Biochemist: The target is the mitochondrial-like propionyl-CoA carboxylase alpha chain of Xenia sp. Carnegie-2017, possibly just one domain: MNETQNNYSRNMKEKPKEDLTPFLDSPMPGTVISVTCEPGQEVAEGQEVCVVEAMKMQNSLCVQKSGRIKKVNCKPGDKILEGDRLIELE

The starting binder is an antibody Fv: VH: EVQLVESGGGLVQPDGSLRLSCAVSGYTFGPTDMSNWIRQTPGKGLEWVASVYDSGTAIYNPSVKGRITISRDGSKNTFYLQMNSLRAEDTAVYYCAKGGYENFVNYFDVWGQGTLVTVSS VL: DIQLTQSPSSLSASVGDRVTITCRASKSIRFVGNNLLNWYQQKPGRAPKLLIYAASNLQSGVPSRFSGSGSGTDFTLTISSLQPEDFATYYCQQDLGSPWTFGQGTKVEIK

Where do they meet?

Structural biologist: On target strands and loops spanning Pro29 to Ser34, Glu53, Lys56 to Gln58, Pro76, Gly77 and Lys79 to Leu81. Numbering runs sequentially along each chain, without an antibody scheme. All structures and binding outcomes here are computational estimates, and none has been measured.

Biochemist: Light-chain Val32, in CDR-L1, rests against target Pro29. True or false: V32L boosts affinity.

Structural biologist: False; predicted affinity goes down. This candidate has no reliable pose, so I can only suggest that the longer leucine fits poorly against the proline ring.

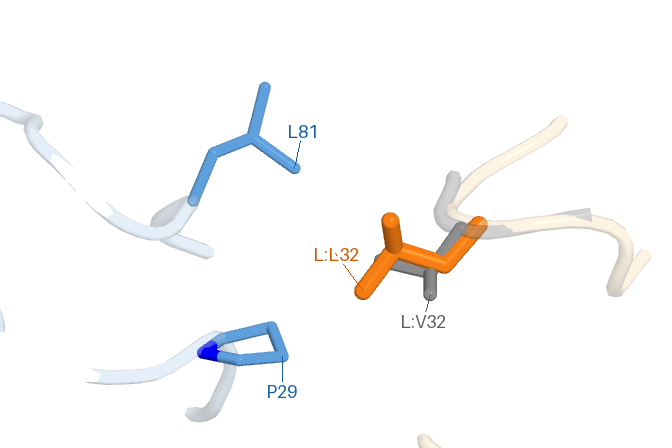
Light-chain V32L near target Pro29 and Leu81, with the old side chain gray, the new one orange and target residues blue. Here and below, any dashes link polar atoms that lie close in one sampled model; the discussion ignores those that don't recur across predictions.

Biochemist: What's the verdict on light-chain V32T, at that same Pro29 contact?

Structural biologist: Unfavorable: weaker predicted binding, again with an uncertain pose. Threonine keeps valine's shape but trades a methyl for a hydroxyl, so the position may need both compactness and nonpolar character. The starting design remains the parent.

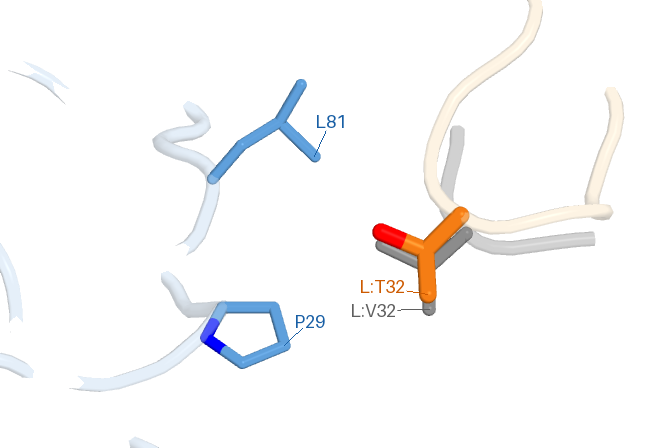
Light-chain V32T beside target Pro29 and Leu81.

Biochemist: Heavy-chain Thr32, in CDR-H1, touches target Glu53 and Gln58. Is the T32V candidate a stronger binder than the parent, or a weaker one?

Structural biologist: A stronger one in the prediction, so it becomes the parent. Valine still meets Glu53, and heavy-chain Tyr101 gains a hydrogen bond to that glutamate. Meanwhile, heavy-chain Phe104 leaves target Gly30, and light-chain Asp95 loses its backbone hydrogen bond to target Lys79. Perhaps a methyl is cheaper to bury here than a hydroxyl.

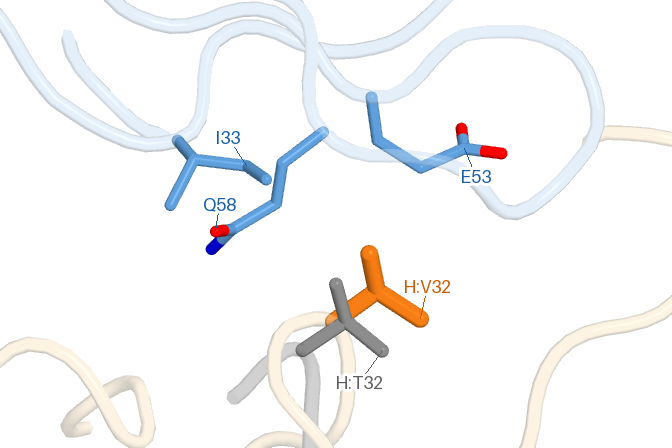
Heavy-chain T32V with target Ile33, Glu53 and Gln58.

Biochemist: Heavy-chain Tyr53, in CDR-H2, lies against target Ile33. Does Y53W reduce affinity?

Structural biologist: Yes, computed affinity seems to decrease. The candidate cannot be placed with confidence; tryptophan's double ring may be too bulky.

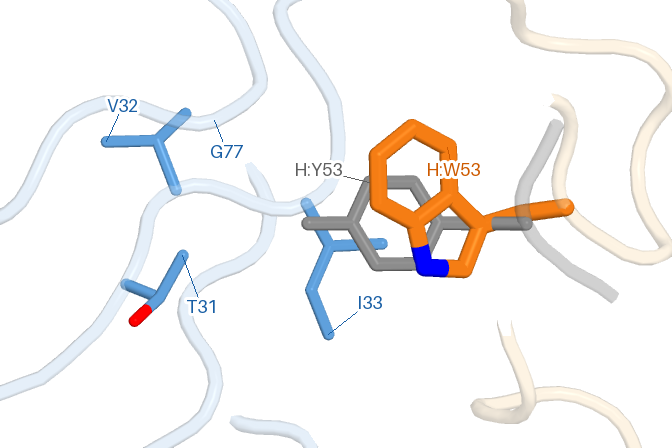
Heavy-chain Y53W overlaid on the parent's pose, with target Thr31, Val32, Ile33 and Gly77.

Biochemist: Light-chain Leu96, in CDR-L3, leans on target Lys79. Weaker or stronger with L96S?

Structural biologist: Much weaker, as modelled, and no dependable arrangement emerges. Lysine's hydrocarbon stem offers a nonpolar surface, which small, polar serine probably covers poorly.

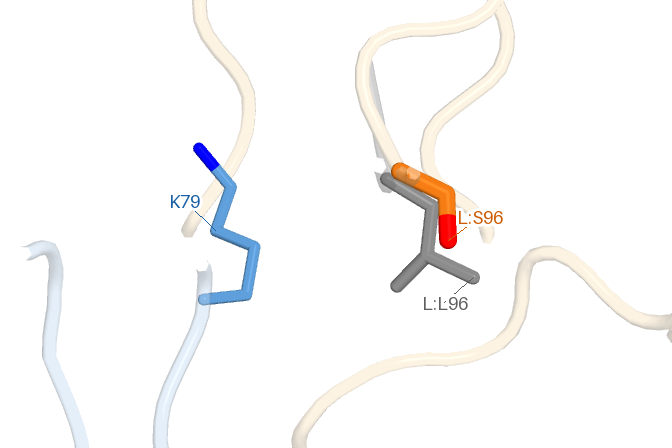
Light-chain L96S overlaid on the parent's pose, beside target Lys79.

Biochemist: True or false: light-chain L96F, replacing that leucine against Lys79 with an aromatic ring, raises affinity.

Structural biologist: False; predicted affinity falls sharply. The contacts are unresolved, but hydrophobicity alone seems insufficient. A broad, flat ring may not fit where leucine does.

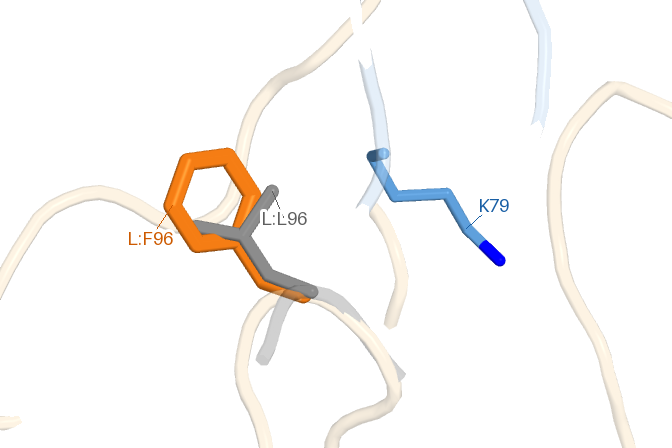
Light-chain L96F superimposed on the parent's pose, near target Lys79.

Biochemist: And the verdict on light-chain L96Y, at the same Lys79 contact?

Structural biologist: Strongly unfavorable: far weaker computed binding, without a trustworthy pose. Adding a hydroxyl does not rescue the ring, which supports a problem of shape.

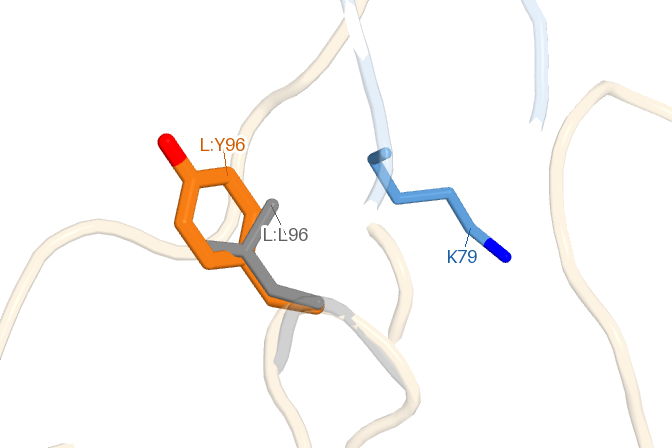
Light-chain L96Y laid onto the parent's pose, with target Lys79.

Biochemist: Back to heavy-chain Tyr53 on target Ile33. Which describes Y53I better, a stronger binder than the parent or a weaker one?

Structural biologist: A weaker one, by prediction, and its placement is uncertain. With both tryptophan and isoleucine falling short, tyrosine's particular ring size or its hydroxyl may matter.

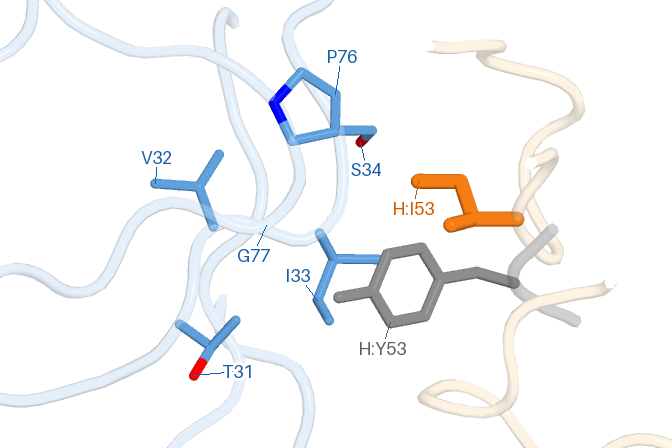
Heavy-chain Y53I among target Thr31 to Ser34, Pro76 and Gly77.

Biochemist: Heavy-chain Tyr101, in CDR-H3, hydrogen-bonds to target Glu53 and presses against both it and target Lys56. Does Y101R reduce affinity?

Structural biologist: Yes, modelled affinity seems to drop steeply, and no convincing pose appears. Arginine could in principle pair with Glu53, but repulsion from Lys56 or the cost of burying a charge may outweigh that.

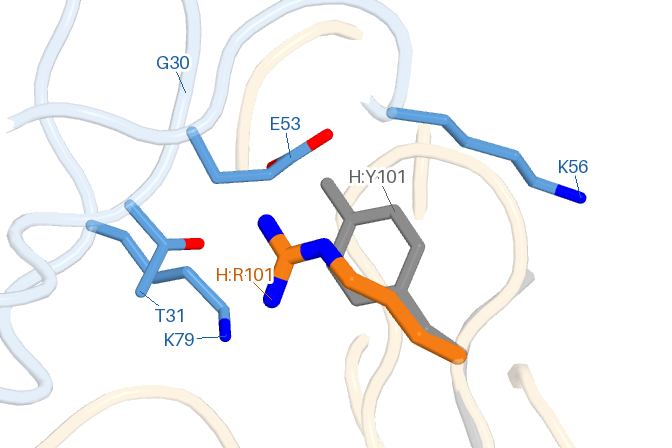
Heavy-chain Y101R overlaid on the parent's pose, with target Gly30, Thr31, Glu53, Lys56 and Lys79.

Biochemist: Weaker or stronger with heavy-chain Y101I, replacing that same tyrosine against Glu53 and Lys56?

Structural biologist: Stronger, as predicted, and the swap joins T32V in the parent. Isoleucine keeps only the packing against Glu53, and heavy-chain Pro31 loses its backbone hydrogen bond to target Gln58. Tyrosine's hydrogen bond thus looks dispensable; a compact nonpolar group may fit better than either a large ring or a long cation.

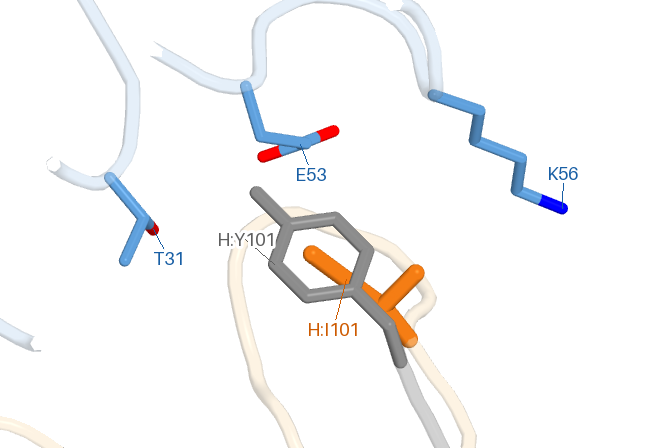
Heavy-chain Y101I with target Thr31, Glu53 and Lys56.

Biochemist: Heavy-chain Met34, in CDR-H1, has no consistent contact with the target. True or false: M34R boosts affinity.

Structural biologist: True, predicted affinity goes up, so this swap is carried forward too. The arginine sits near target Lys79, where two positive charges would ordinarily repel. Its contacts don't explain the gain.

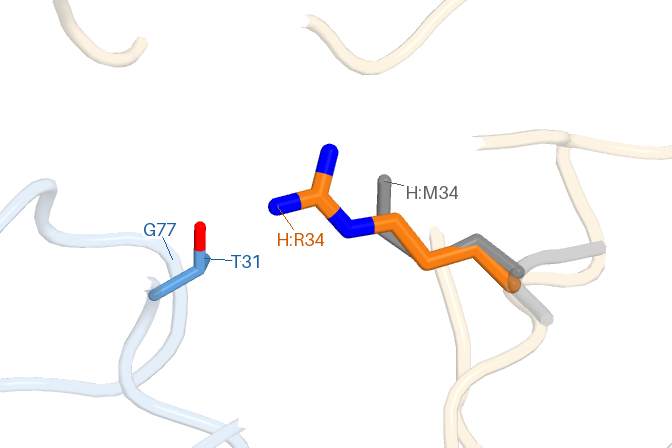
Heavy-chain M34R near target Thr31 and Gly77.

Biochemist: In this parent, light-chain Leu96 only grazes target Lys79. What's the verdict on L96I?

Structural biologist: Indifferent: no real change in computed binding, so leucine stays. Isoleucine also just brushes Lys79. A similarly sized aliphatic group seems acceptable where serine and the rings are not, though those candidates come from an earlier parent.

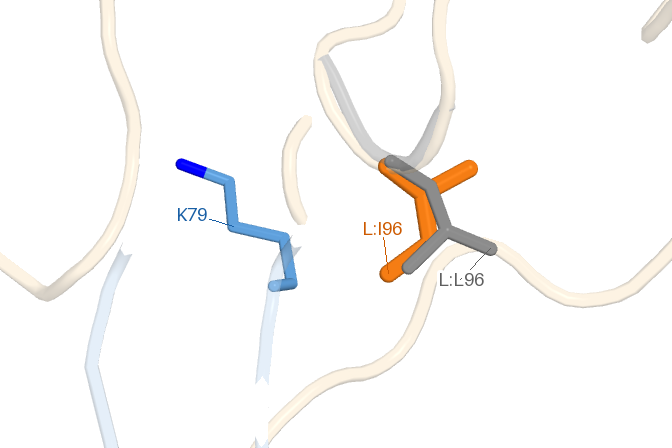
Light-chain L96I beside target Lys79.

Biochemist: Heavy-chain Thr57, in CDR-H2, sits against target Ser34 and Pro76. Is the T57G candidate stronger than the parent, or weaker?

Structural biologist: Weaker in the prediction. Glycine makes only glancing contact with target Ile33, Ser34 and Pro76, so removing the side chain probably leaves useful space unfilled. It may also loosen the loop.

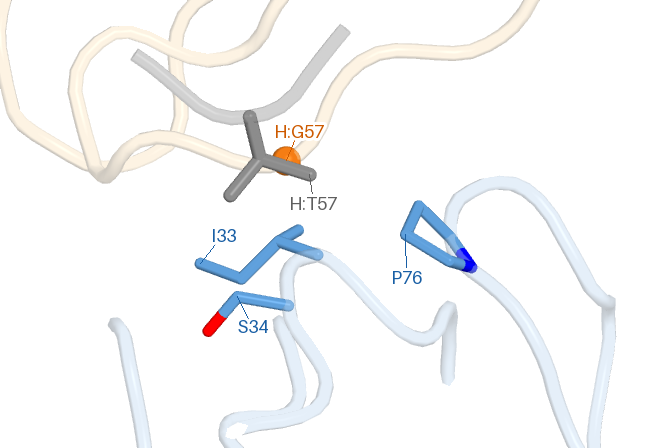
Heavy-chain T57G with target Ile33, Ser34 and Pro76.

Biochemist: Heavy-chain Pro31, in CDR-H1, still rests on target Gln58. Does P31E reduce affinity?

Structural biologist: Yes, predicted affinity seems to fall a long way. Glutamate finds no steady partner, and neighboring heavy-chain Val32 loses target Glu53, Lys56 and Met57. New contacts fail to compensate: heavy-chain Thr57 with target Ile33, heavy-chain Ile101 with target Lys56, and light-chain Leu96 with target Lys79. Proline's rigidity plausibly holds its neighbor in place.

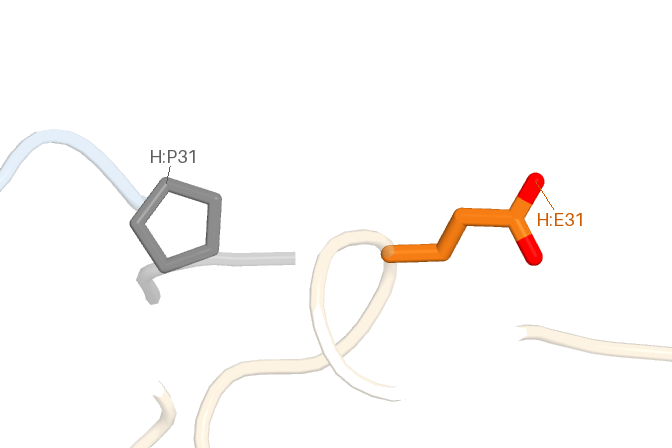
Heavy-chain P31E with the parent laid onto the candidate's pose and no target residue near enough to draw.

Biochemist: Heavy-chain Ser55, in CDR-H2, just skims target Ile33. Weaker or stronger with S55D?

Structural biologist: Far weaker, as computed. The pose is too uncertain to read, but a carboxylate beside nonpolar Ile33 could shed water without gaining a partner.

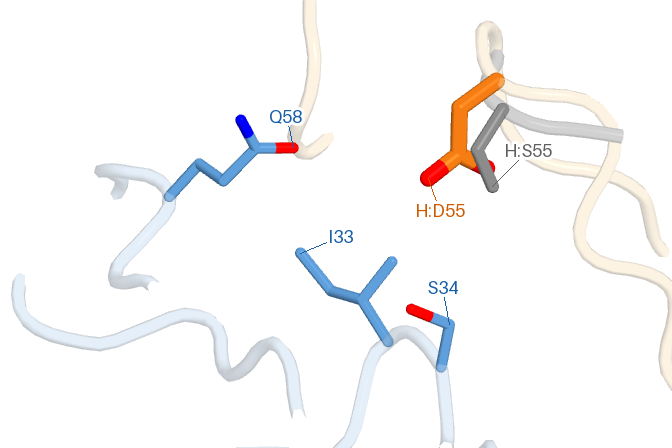
Heavy-chain S55D overlaid on the parent's pose, with target Ile33, Ser34 and Gln58.

Biochemist: Which design comes out best overall?

Structural biologist: The one carrying heavy-chain T32V+M34R+Y101I, with its light chain unchanged. It is predicted to bind far better than the start, with a confidently modelled interface: VH: EVQLVESGGGLVQPDGSLRLSCAVSGYTFGPVDRSNWIRQTPGKGLEWVASVYDSGTAIYNPSVKGRITISRDGSKNTFYLQMNSLRAEDTAVYYCAKGGIENFVNYFDVWGQGTLVTVSS VL: DIQLTQSPSSLSASVGDRVTITCRASKSIRFVGNNLLNWYQQKPGRAPKLLIYAASNLQSGVPSRFSGSGSGTDFTLTISSLQPEDFATYYCQQDLGSPWTFGQGTKVEIK

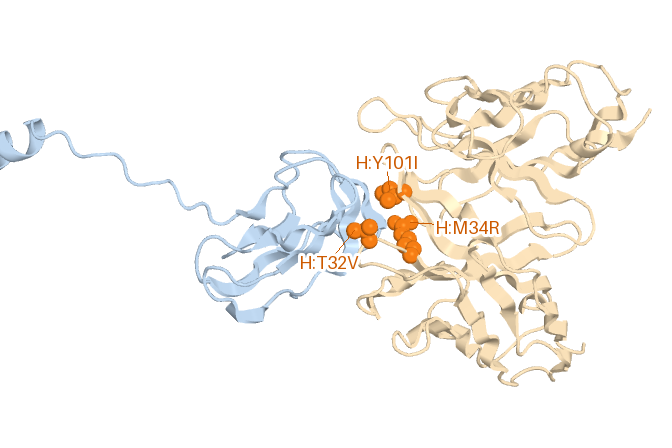
The whole final complex, with the target pale blue, the binder pale orange and the side chains of heavy-chain T32V+M34R+Y101I as orange spheres.

Biochemist: So what does this target want from a binder?

Structural biologist: The predictions favor compact nonpolar side chains around target Glu53. In the final model, heavy-chain Ile101 touches it, while heavy-chain Val32 reaches target Ile33, Glu53, Lys56, Met57 and Gln58, probably braced by heavy-chain Pro31. Heavy-chain Glu102 supplies a salt bridge to target Lys56.

Target Lys79 is the other hub. It takes a salt bridge from light-chain Asp95, packing from light-chain Phe31 and Leu36, a hydrogen bond from heavy-chain Asn106 and a backbone hydrogen bond from heavy-chain Phe104. No swap tests those partners or Glu102. Nearby, heavy-chain Arg34 is favored for unclear reasons.

Elsewhere, the predictions favor keeping heavy-chain Tyr53 on target Ile33, heavy-chain Thr57 on target Ser34 and Pro76, light-chain Val32 on target Pro29, and leucine or isoleucine at light-chain 96. They argue most strongly against serine or aromatic rings at that last position, acidic swaps at heavy-chain 31 and 55, and arginine at heavy-chain 101.